The target was protein adenylyltransferase; the sequence used may be a single domain of it.

Target sequence: MDALSLLGKNTDMIKRRFGVVKIGVFGSYARREAGEESDVDVLVEFEKGRSTFDNFMDILFYLEELLGKKVDLITTSGLDRHIRPYVEKEVVWL

Starting binder, a 63-residue minibinder: SSEALEELIQIIIEVLAEMGIDLTPEEIRNMPIDEVPELLAGDNGNPWEAFFEVLDERRELQQ

The two are predicted to dock like this:
Amino acid sequence: MDALSLLGKNTDMIKRRFGVVKIGVFGSYARREAGEESDVDVLVEFEKGRSTFDNFMDILFYLEELLGKKVDLITTSGLDRHIRPYVEKEVVWL
Amino acid sequence: SSEALEELIQIIIEVLAEMGIDLTPEEIRNMPIDEVPELLAGDNGNPWEAFFEVLDERRELQQ
Repeated sequence: MDALSLLGKNTDMIKRRFGVVKIGVFGSYARREAGEESDVDVLVEFEKGRSTFDNFMDILFYLEELLGKKVDLITTSGLDRHIRPYVEKEVVWL
Repeated sequence: SSEALEELIQIIIEVLAEMGIDLTPEEIRNMPIDEVPELLAGDNGNPWEAFFEVLDERRELQQ
């Protein structure tokens, strides 16, 4: 099962467990250009009060174990202003 | 795991201390996540790149 499908099947649990409003993929996985060795670029938006370092690392470790791949996890609020339009255009929200 | 997280926190503390920023583990754990990459980058480049460089360094130095 590919990373997009596996992540999509766990989206509701991730939202409830970690206090996530939405979660999506971007980069090579969103463009269907990913190889077997590609890192997974993941974008999350936290509920108010849930955007702590501790919670972020909990999600990151969870996602890497779930997907068996290195995950580049970034928040919507932390997304660089200059690349934000490009990421938002390609992101696949799950 | 909590061990992996504790190791990462100690690396972050050491990096920040070299930059003159003194934080406790508890302060880091409860810090808004967007602030951690900004602190690690300082005036030097992309915050999230700096953050994941620290994560990758820990992964390579695992014993």

Every structure, contact and outcome described here was computed by a model, and none was measured in an experiment.

### Trial 1: Ser2Glu + Ile33Val + Val54Ala

This design combined Ser2Glu in helix 1, Ile33Val at helix 3 and Val54Ala in helix 4. It was predicted to bind more weakly than the starting design, which remained the running best. Binder residues 2 and 54 had no lasting contact with the target before or after. Val33 kept what Ile33 had: a backbone-to-backbone hydrogen bond with target Ser51, and packing against target Ser51, Phe53 and Phe56. Elsewhere, binder Leu5 and Ile9 stopped packing on target Phe53. Why they did so is not clear from the edited positions.

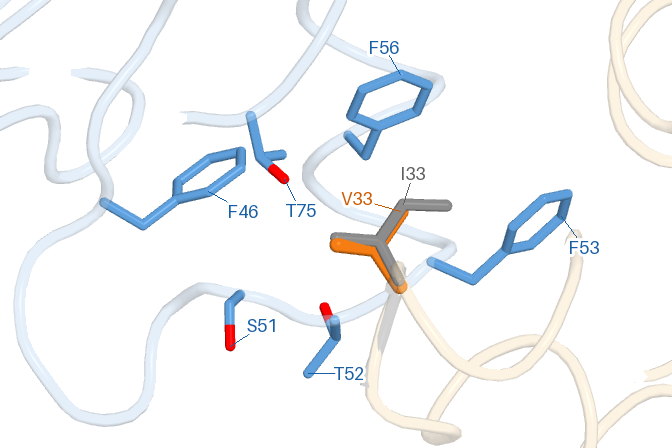
Ile33Val in close-up, with the old side chain gray, the new one orange and target residues including Ser51, Phe53 and Phe56 in blue. The close-ups each come from a single predicted structure, whose polar contacts are dashed; the description keeps to bonds found in a majority of the models.

### Trial 2: Leu5Trp + Arg29Trp

Two tryptophans were introduced here, Leu5Trp in helix 1 and Arg29Trp in helix 2. Predicted affinity fell sharply, and the running best did not change. Leu5 had packed on target Phe53, Met57 and Phe61; Trp5 held on to Met57 and Phe61 but exchanged Phe53 for Asp54's neighbor along the chain, Asp58. Trp29 kept both the backbone hydrogen bond and the packing with target Asp54. A possible reason is that the bulkier Trp5 fitted less well among the target's hydrophobic side chains, though the two edits were not separated.

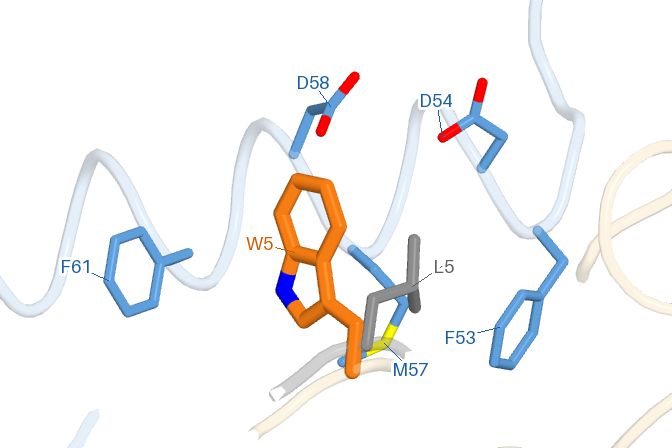
Leu5Trp in close-up, with target Phe53, Met57, Asp58 and Phe61 among the residues drawn.

### Trial 3: Pro37Val + Leu55Arg + Glu57Arg

The edits were Pro37Val in helix 3 and Leu55Arg and Glu57Arg in helix 4. In silico, the design outperformed the running best by a wide margin and replaced it. Leu55 had made only glancing contact with target Met57 and Leu60. Arg55 instead formed salt bridges with target Glu64 and Asp72, although it also lay near the like-charged Lys70. Positions 37 and 57 had no lasting target contact in either version, while binder Trp48 gained packing on target Thr75. The new charge pairing at position 55 probably contributed, but the edits were tested only together.

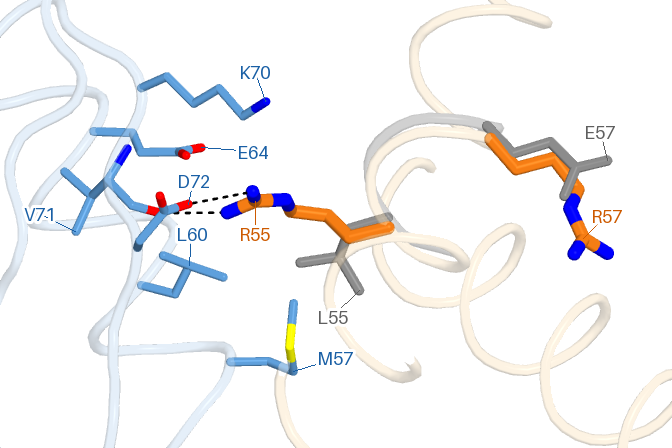
Leu55Arg and Glu57Arg in close-up, with target Glu64, Lys70 and Asp72 among the residues drawn.

### Trial 4: Val36Ile + Asp56His

Val36Ile in helix 3 was paired with Asp56His in helix 4. Predicted affinity was essentially unchanged, so the design was not carried forward. Ile36 packed on target Phe53 just as Val36 had, a modest change from one aliphatic side chain to another. Asp56 had formed a salt bridge with target Lys70, whereas His56 had no lasting contact. Binder Arg55 gained packing on target Leu60, and binder Phe52 lost packing on target Leu73. The level result suggests that the Asp56 salt bridge was worth little overall.

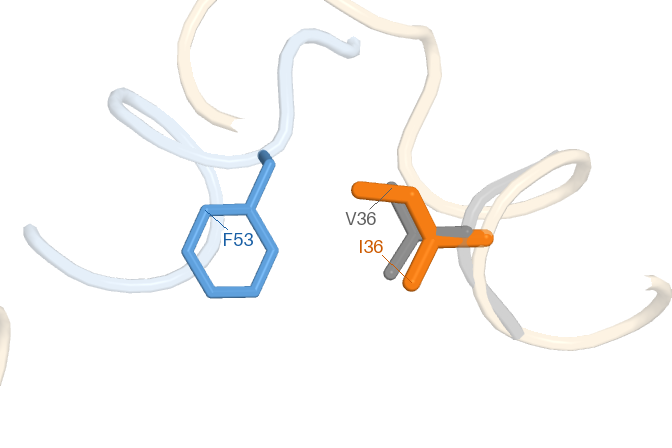
Val36Ile in close-up, with target Phe53 drawn.

### Trial 5: Ala4Met + Leu5Phe

Both edits fell in helix 1: Ala4Met and Leu5Phe. The design underperformed the running best in silico and was set aside. Ala4 had packed on target Phe61, but the longer Met4 only grazed it. Phe5 retained Leu5's packing on target Phe53, Met57 and Phe61 and added Asp54. More contact at position 5 therefore did not bring a better prediction; the larger side chains may have been harder to accommodate along this helix.

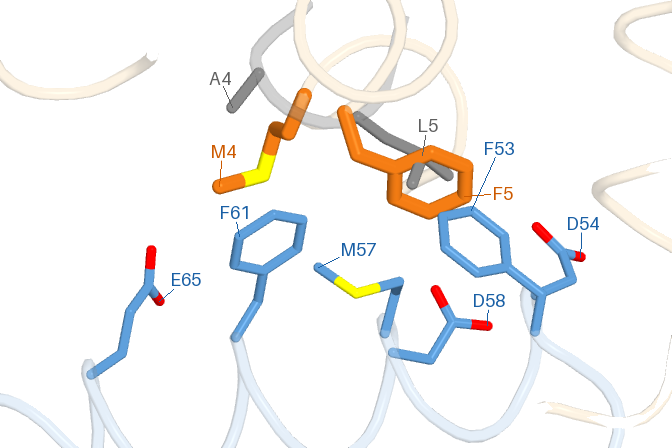
Leu5Phe and Ala4Met in close-up, with target Phe53, Asp54, Met57 and Phe61 among the residues drawn.

### Trial 6: Ile33Val + Asp56Leu

Ile33Val was tried again, this time with Asp56Leu in helix 4. The design was predicted to bind more tightly than the running best, and took its place. Val33 kept the backbone hydrogen bond with target Ser51 and the packing on Phe53 and Phe56, losing only the packing on Ser51. Leu56 gave up the salt bridge with target Lys70 and made no lasting contact. Other changes went both ways: binder Arg29's backbone gained a hydrogen bond with target Phe53, and Arg55 packed on Leu60, while Trp48 lost packing on Gly78 and Phe52 lost Leu73. These contacts do not clearly account for the gain.

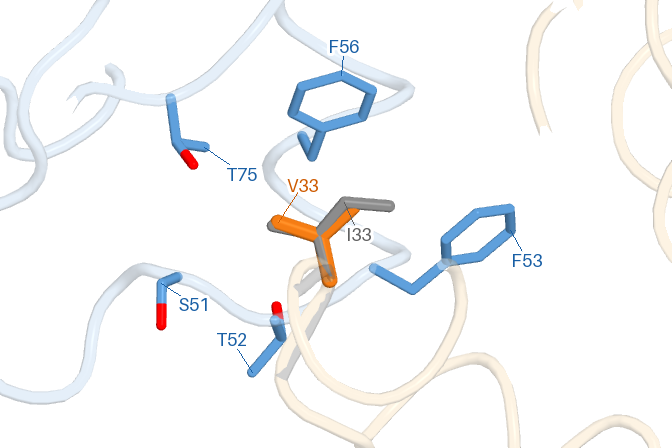
Ile33Val in close-up, with target Ser51, Phe53 and Phe56 among the residues drawn.

### Trial 7: Ser1Ala + Leu5Val + Ile28Val

Ser1Ala lay at the start of the chain, Leu5Val in helix 1 and Ile28Val in helix 2. The design was predicted to bind more weakly, leaving the running best in place. Val5 still packed on target Met57 and Phe61, and Val28 still packed on target Phe53. Ser1's slight touch on Phe61 disappeared. Farther away, binder Arg55 lost its salt bridge with target Asp72. The smaller side chains at positions 5 and 28 may have filled the hydrophobic surface less fully.

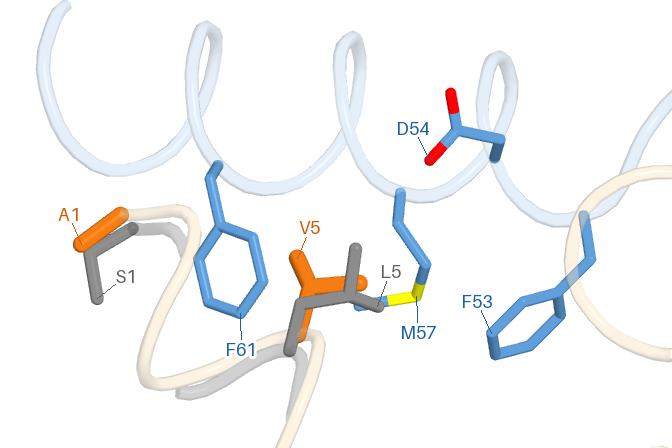
Leu5Val and Ser1Ala in close-up, with target Phe53, Met57 and Phe61 among the residues drawn.

### Trial 8: Met31Glu + Val33Thr + Arg55Glu

This design carried Met31Glu in a loop, Val33Thr in helix 3 and Arg55Glu in helix 4. It fell far behind the running best in silico and was dropped. Glu31 preserved the backbone hydrogen bond with target Phe53. Thr33 kept Val33's contacts, and its side chain added hydrogen bonds to the backbone of target Ser51 and Thr52. At position 55, the salt bridges with target Glu64 and Asp72 vanished, leaving Glu55 close to Glu64. That repulsion between like charges is a likely contributor, though not an isolated one.

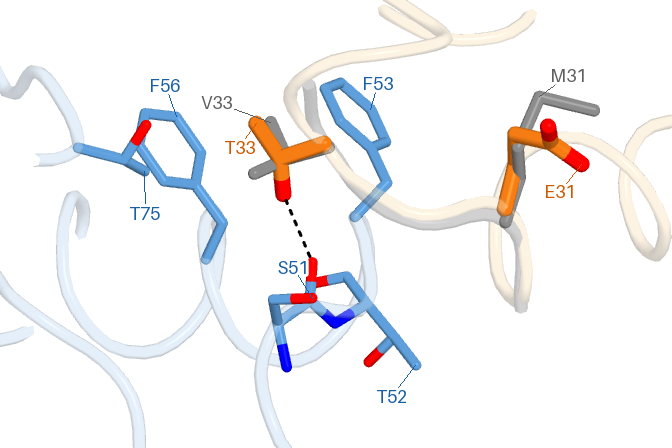
Val33Thr and Met31Glu in close-up, with target Ser51, Thr52, Phe53 and Phe56 among the residues drawn.

### Trial 9: Val33Gln + Asn46Leu

Val33Gln was combined with Asn46Leu, a loop edit. Predicted affinity dropped by a large margin, and the running best stood. Gln33 kept the backbone hydrogen bond with target Ser51 and the packing on Phe53 and Phe56; residue 46 had no lasting target contact before or after. Binder Asp34, however, lost its hydrogen bond to target Thr75, and the Arg29 backbone lost its bond with Phe53. A polar side chain against two phenylalanines is a plausible handicap.

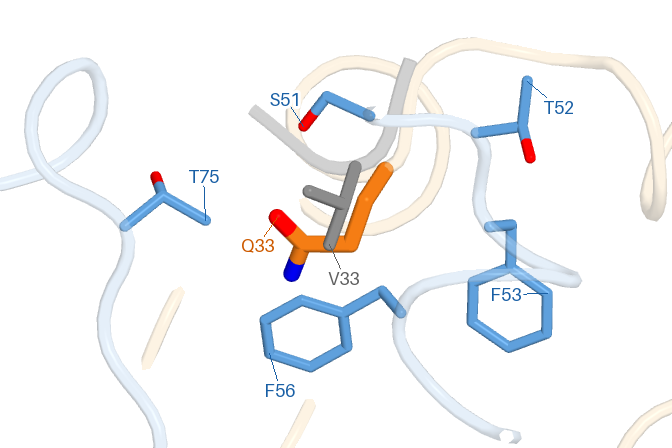
Val33Gln in close-up, with target Ser51, Phe53, Phe56 and Thr75 among the residues drawn.

### Trial 10: Leu5Met + Val36Tyr + Trp48Ile

The edits were Leu5Met in helix 1, Val36Tyr in helix 3 and Trp48Ile in helix 4. The design was predicted to bind far more weakly and was not kept. Previously, Leu5 had packed on target Met57 and Phe61, Val36 on Phe53, and Trp48 on Phe56, Ile74 and Thr75, with a side-chain hydrogen bond to the backbone of Gly78. The model could not place the new complex reliably, so the replacement contacts cannot be read. Isoleucine cannot make tryptophan's side-chain hydrogen bond, which may be part of the reason.

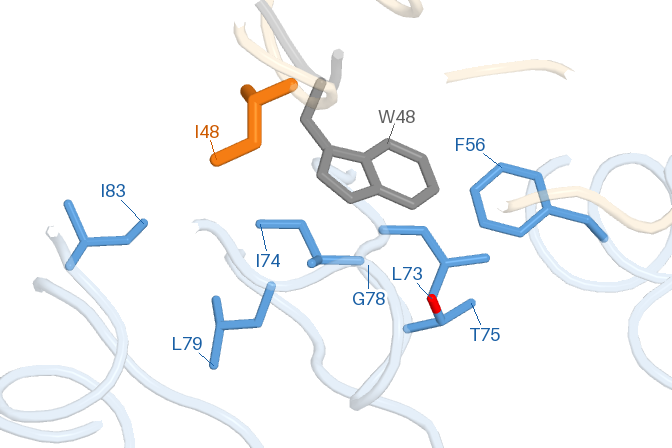
Trp48Ile in close-up, with target Phe56, Ile74, Thr75 and Gly78 among the residues drawn.

### Trial 11: Ile28Val + Met31Ile + Arg55Leu

Ile28Val, Met31Ile and Arg55Leu were tested together. The result was a large predicted loss, and the running best was retained. Val28 still packed on target Phe53, and Ile31 kept its backbone hydrogen bond there. Arg55 had packed on target Leu60, formed salt bridges with Glu64 and Asp72, and hydrogen bonded to the backbone of Val71; Leu55 had no lasting contact. An uncharged side chain cannot replace those salt bridges, which probably counted against the design.

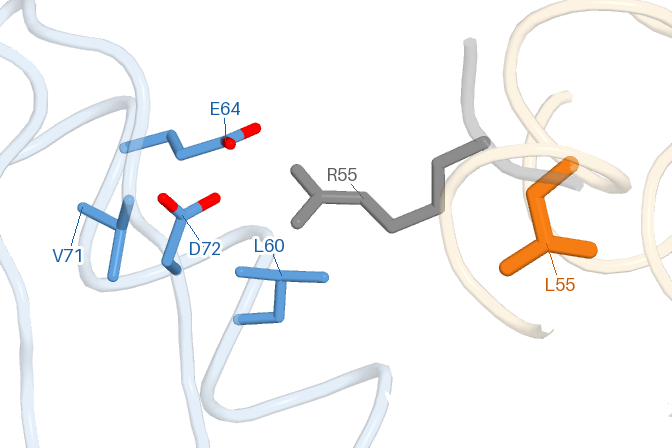
Arg55Leu in close-up, with target Leu60, Glu64, Val71 and Asp72 drawn.

### Trial 12: Arg55Leu + Leu56Asp + Gln62Met

All three edits were in helix 4: Arg55Leu, Leu56Asp and Gln62Met. The design underperformed in silico, so the running best carried on. Asp56 restored the salt bridge with target Lys70, and binder Arg59 gained one with Glu64. Leu55, by contrast, only brushed target Met57 and Leu60, and Met62 made no lasting contact. The recovered charge pairs apparently did not make up for those lost with Arg55.

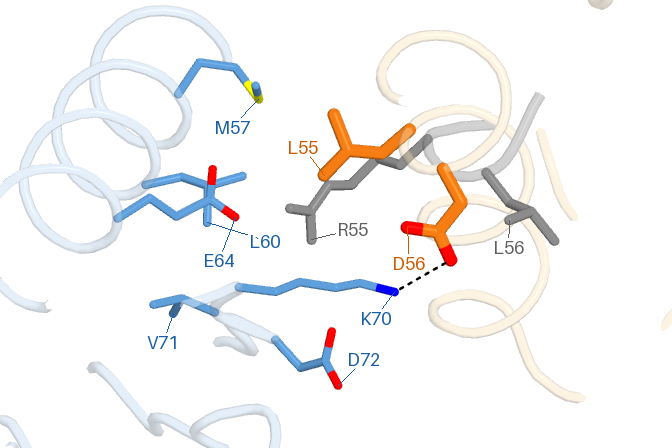
Arg55Leu and Leu56Asp in close-up, with target Glu64, Lys70 and Asp72 among the residues drawn.

### Trial 13: Leu5Trp + Val33Trp + Arg55Asp

Here Leu5Trp and Val33Trp accompanied Arg55Asp. The design was predicted to bind much more weakly and went no further. Trp5 packed on target Met57 and Phe61 and added a side-chain hydrogen bond to the backbone of Met57. Trp33 kept Val33's contacts and also reached Met57. Asp55 lost every lasting contact Arg55 had made, and binder Asp34 lost its bond to the backbone of Gly78. Reversing the charge at position 55, near acidic target residues, was probably unfavorable.

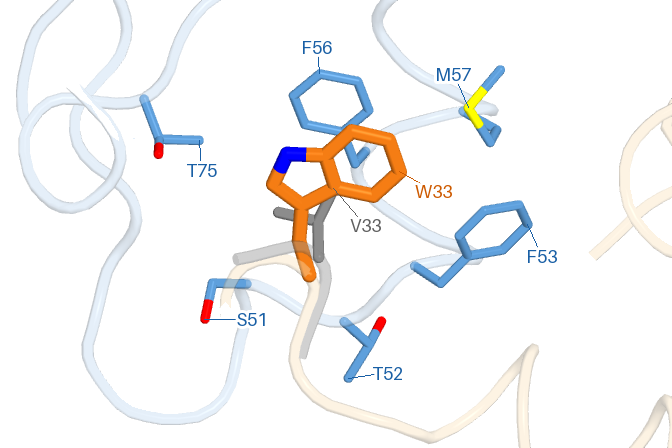
Val33Trp in close-up, with target Ser51, Phe53, Phe56 and Met57 among the residues drawn.

### Trial 14: Arg29Lys + Val33Arg + Asp34Glu

Arg29Lys in helix 2 joined Val33Arg and Asp34Glu in helix 3. Once more predicted affinity fell steeply, and the running best was unchanged. Asp34 had hydrogen bonded to target Thr75 and Ser77 and to the backbone of Gly78, while the Arg29 backbone had bonded with Phe53 and Asp54. No dependable placement emerged for the edited complex, so its contacts remain unknown. A charged Arg33 facing target Phe53 and Phe56 may have been a poor match.

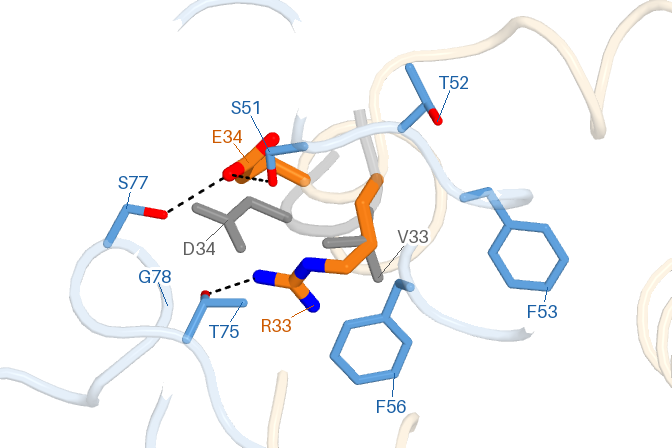
Val33Arg and Asp34Glu in close-up, with target Phe53, Phe56, Thr75, Ser77 and Gly78 among the residues drawn.

### Trial 15: Ile28Val + Arg55Leu + Arg59Gln

Ile28Val and Arg55Leu were joined by Arg59Gln in helix 4. The design trailed the running best by a large predicted margin and was discarded. Val28 again packed on target Phe53. Leu55 merely skimmed Met57 and Leu60, and Gln59 lost Arg59's packing on target Lys70. Small packing gains by binder Leu8 and Trp48 did not offset this. Loss of the Arg55 salt bridges is again the likeliest factor.

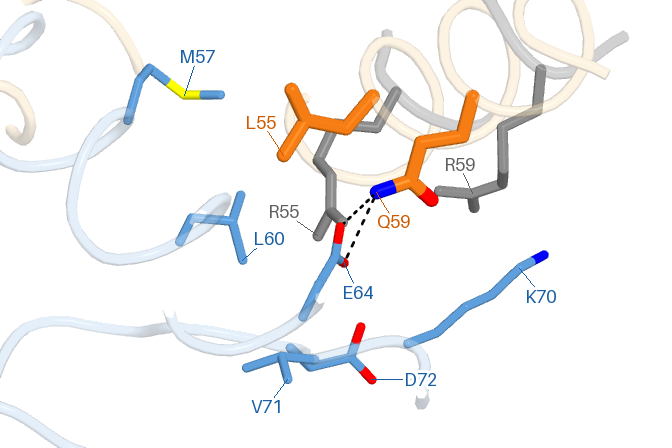
Arg55Leu and Arg59Gln in close-up, with target Leu60, Glu64, Lys70 and Asp72 among the residues drawn.

### Trial 16: Asp34Ser + Phe52Trp

The edits were Asp34Ser in helix 3 and Phe52Trp in helix 4. This design was predicted to bind more weakly than the running best and was not adopted. Ser34 only grazed target Ser77 and Gly78, losing Asp34's hydrogen bonds. Trp52 packed on target Lys70 instead of Asp72 and Ile74. Binder Arg55 also lost its salt bridge with Asp72. The shorter, uncharged Ser34 was probably a weaker partner for this polar stretch.

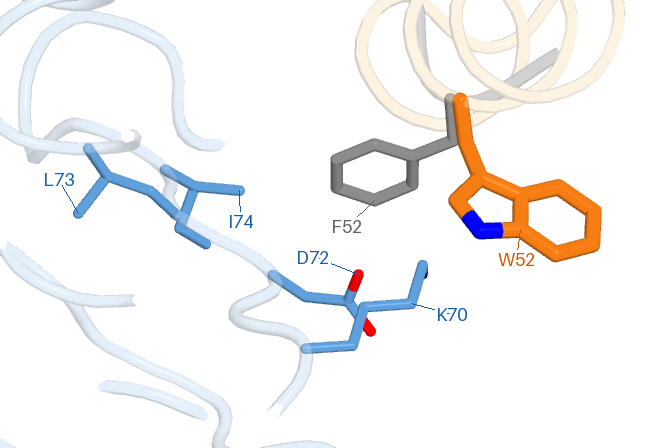
Phe52Trp in close-up, with target Lys70, Asp72, Leu73 and Ile74 drawn.

### The final design

The overall best was the design from Trial 6, which carried Ile33Val, Pro37Val, Leu55Arg, Asp56Leu and Glu57Arg relative to the start. It was predicted to bind far more tightly than the starting design.

Final binder: SSEALEELIQIIIEVLAEMGIDLTPEEIRNMPVDEVVELLAGDNGNPWEAFFEVRLRRRELQQ

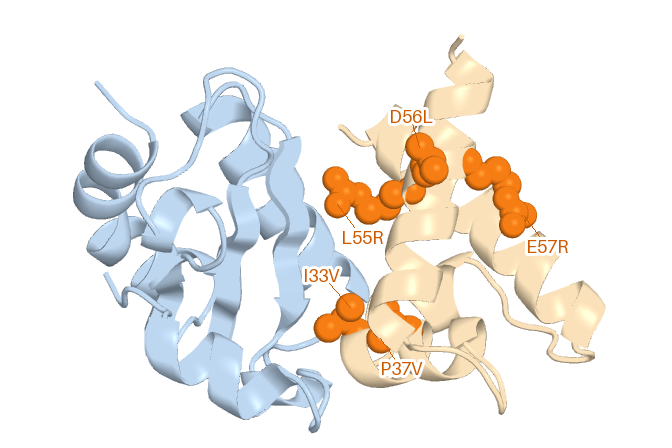
The whole final complex, with the target pale blue, the binder pale orange and the side chains that differ from the start shown as orange spheres.

### What this target wants from a binder

The predictions favor a hydrophobic face on the binder against target Phe53, Phe56, Met57 and Phe61. Leucine is the best choice seen at position 5: Trp, Phe, Val and Met all appeared in weaker designs, though always with other edits. Position 33 favors a small aliphatic side chain. Valine was in both a losing and a winning design, while Thr, Gln, Trp and Arg appeared only in designs that fell far behind.

Position 55 gives the most consistent lesson. Arginine, facing target Glu64 and Asp72, arrived with the largest gain, and every design that replaced it with Leu, Glu or Asp did worse. Its companions varied, so its exact share is unknown, but a positive charge is favored here and a negative one is best avoided.

At position 34, the predictions favor keeping aspartate, which bonds with target Thr75, Ser77 and Gly78; designs with Ser or Glu fared worse. Trp48 and Phe52 also look worth keeping, each on the evidence of one combined design. Position 56 seems more forgiving: a salt bridge with target Lys70 was lost without penalty in two designs, and regaining it did not rescue a third. More contacts alone, then, are a poor guide; the predictions favor side chains matched in size and charge to the surface they face.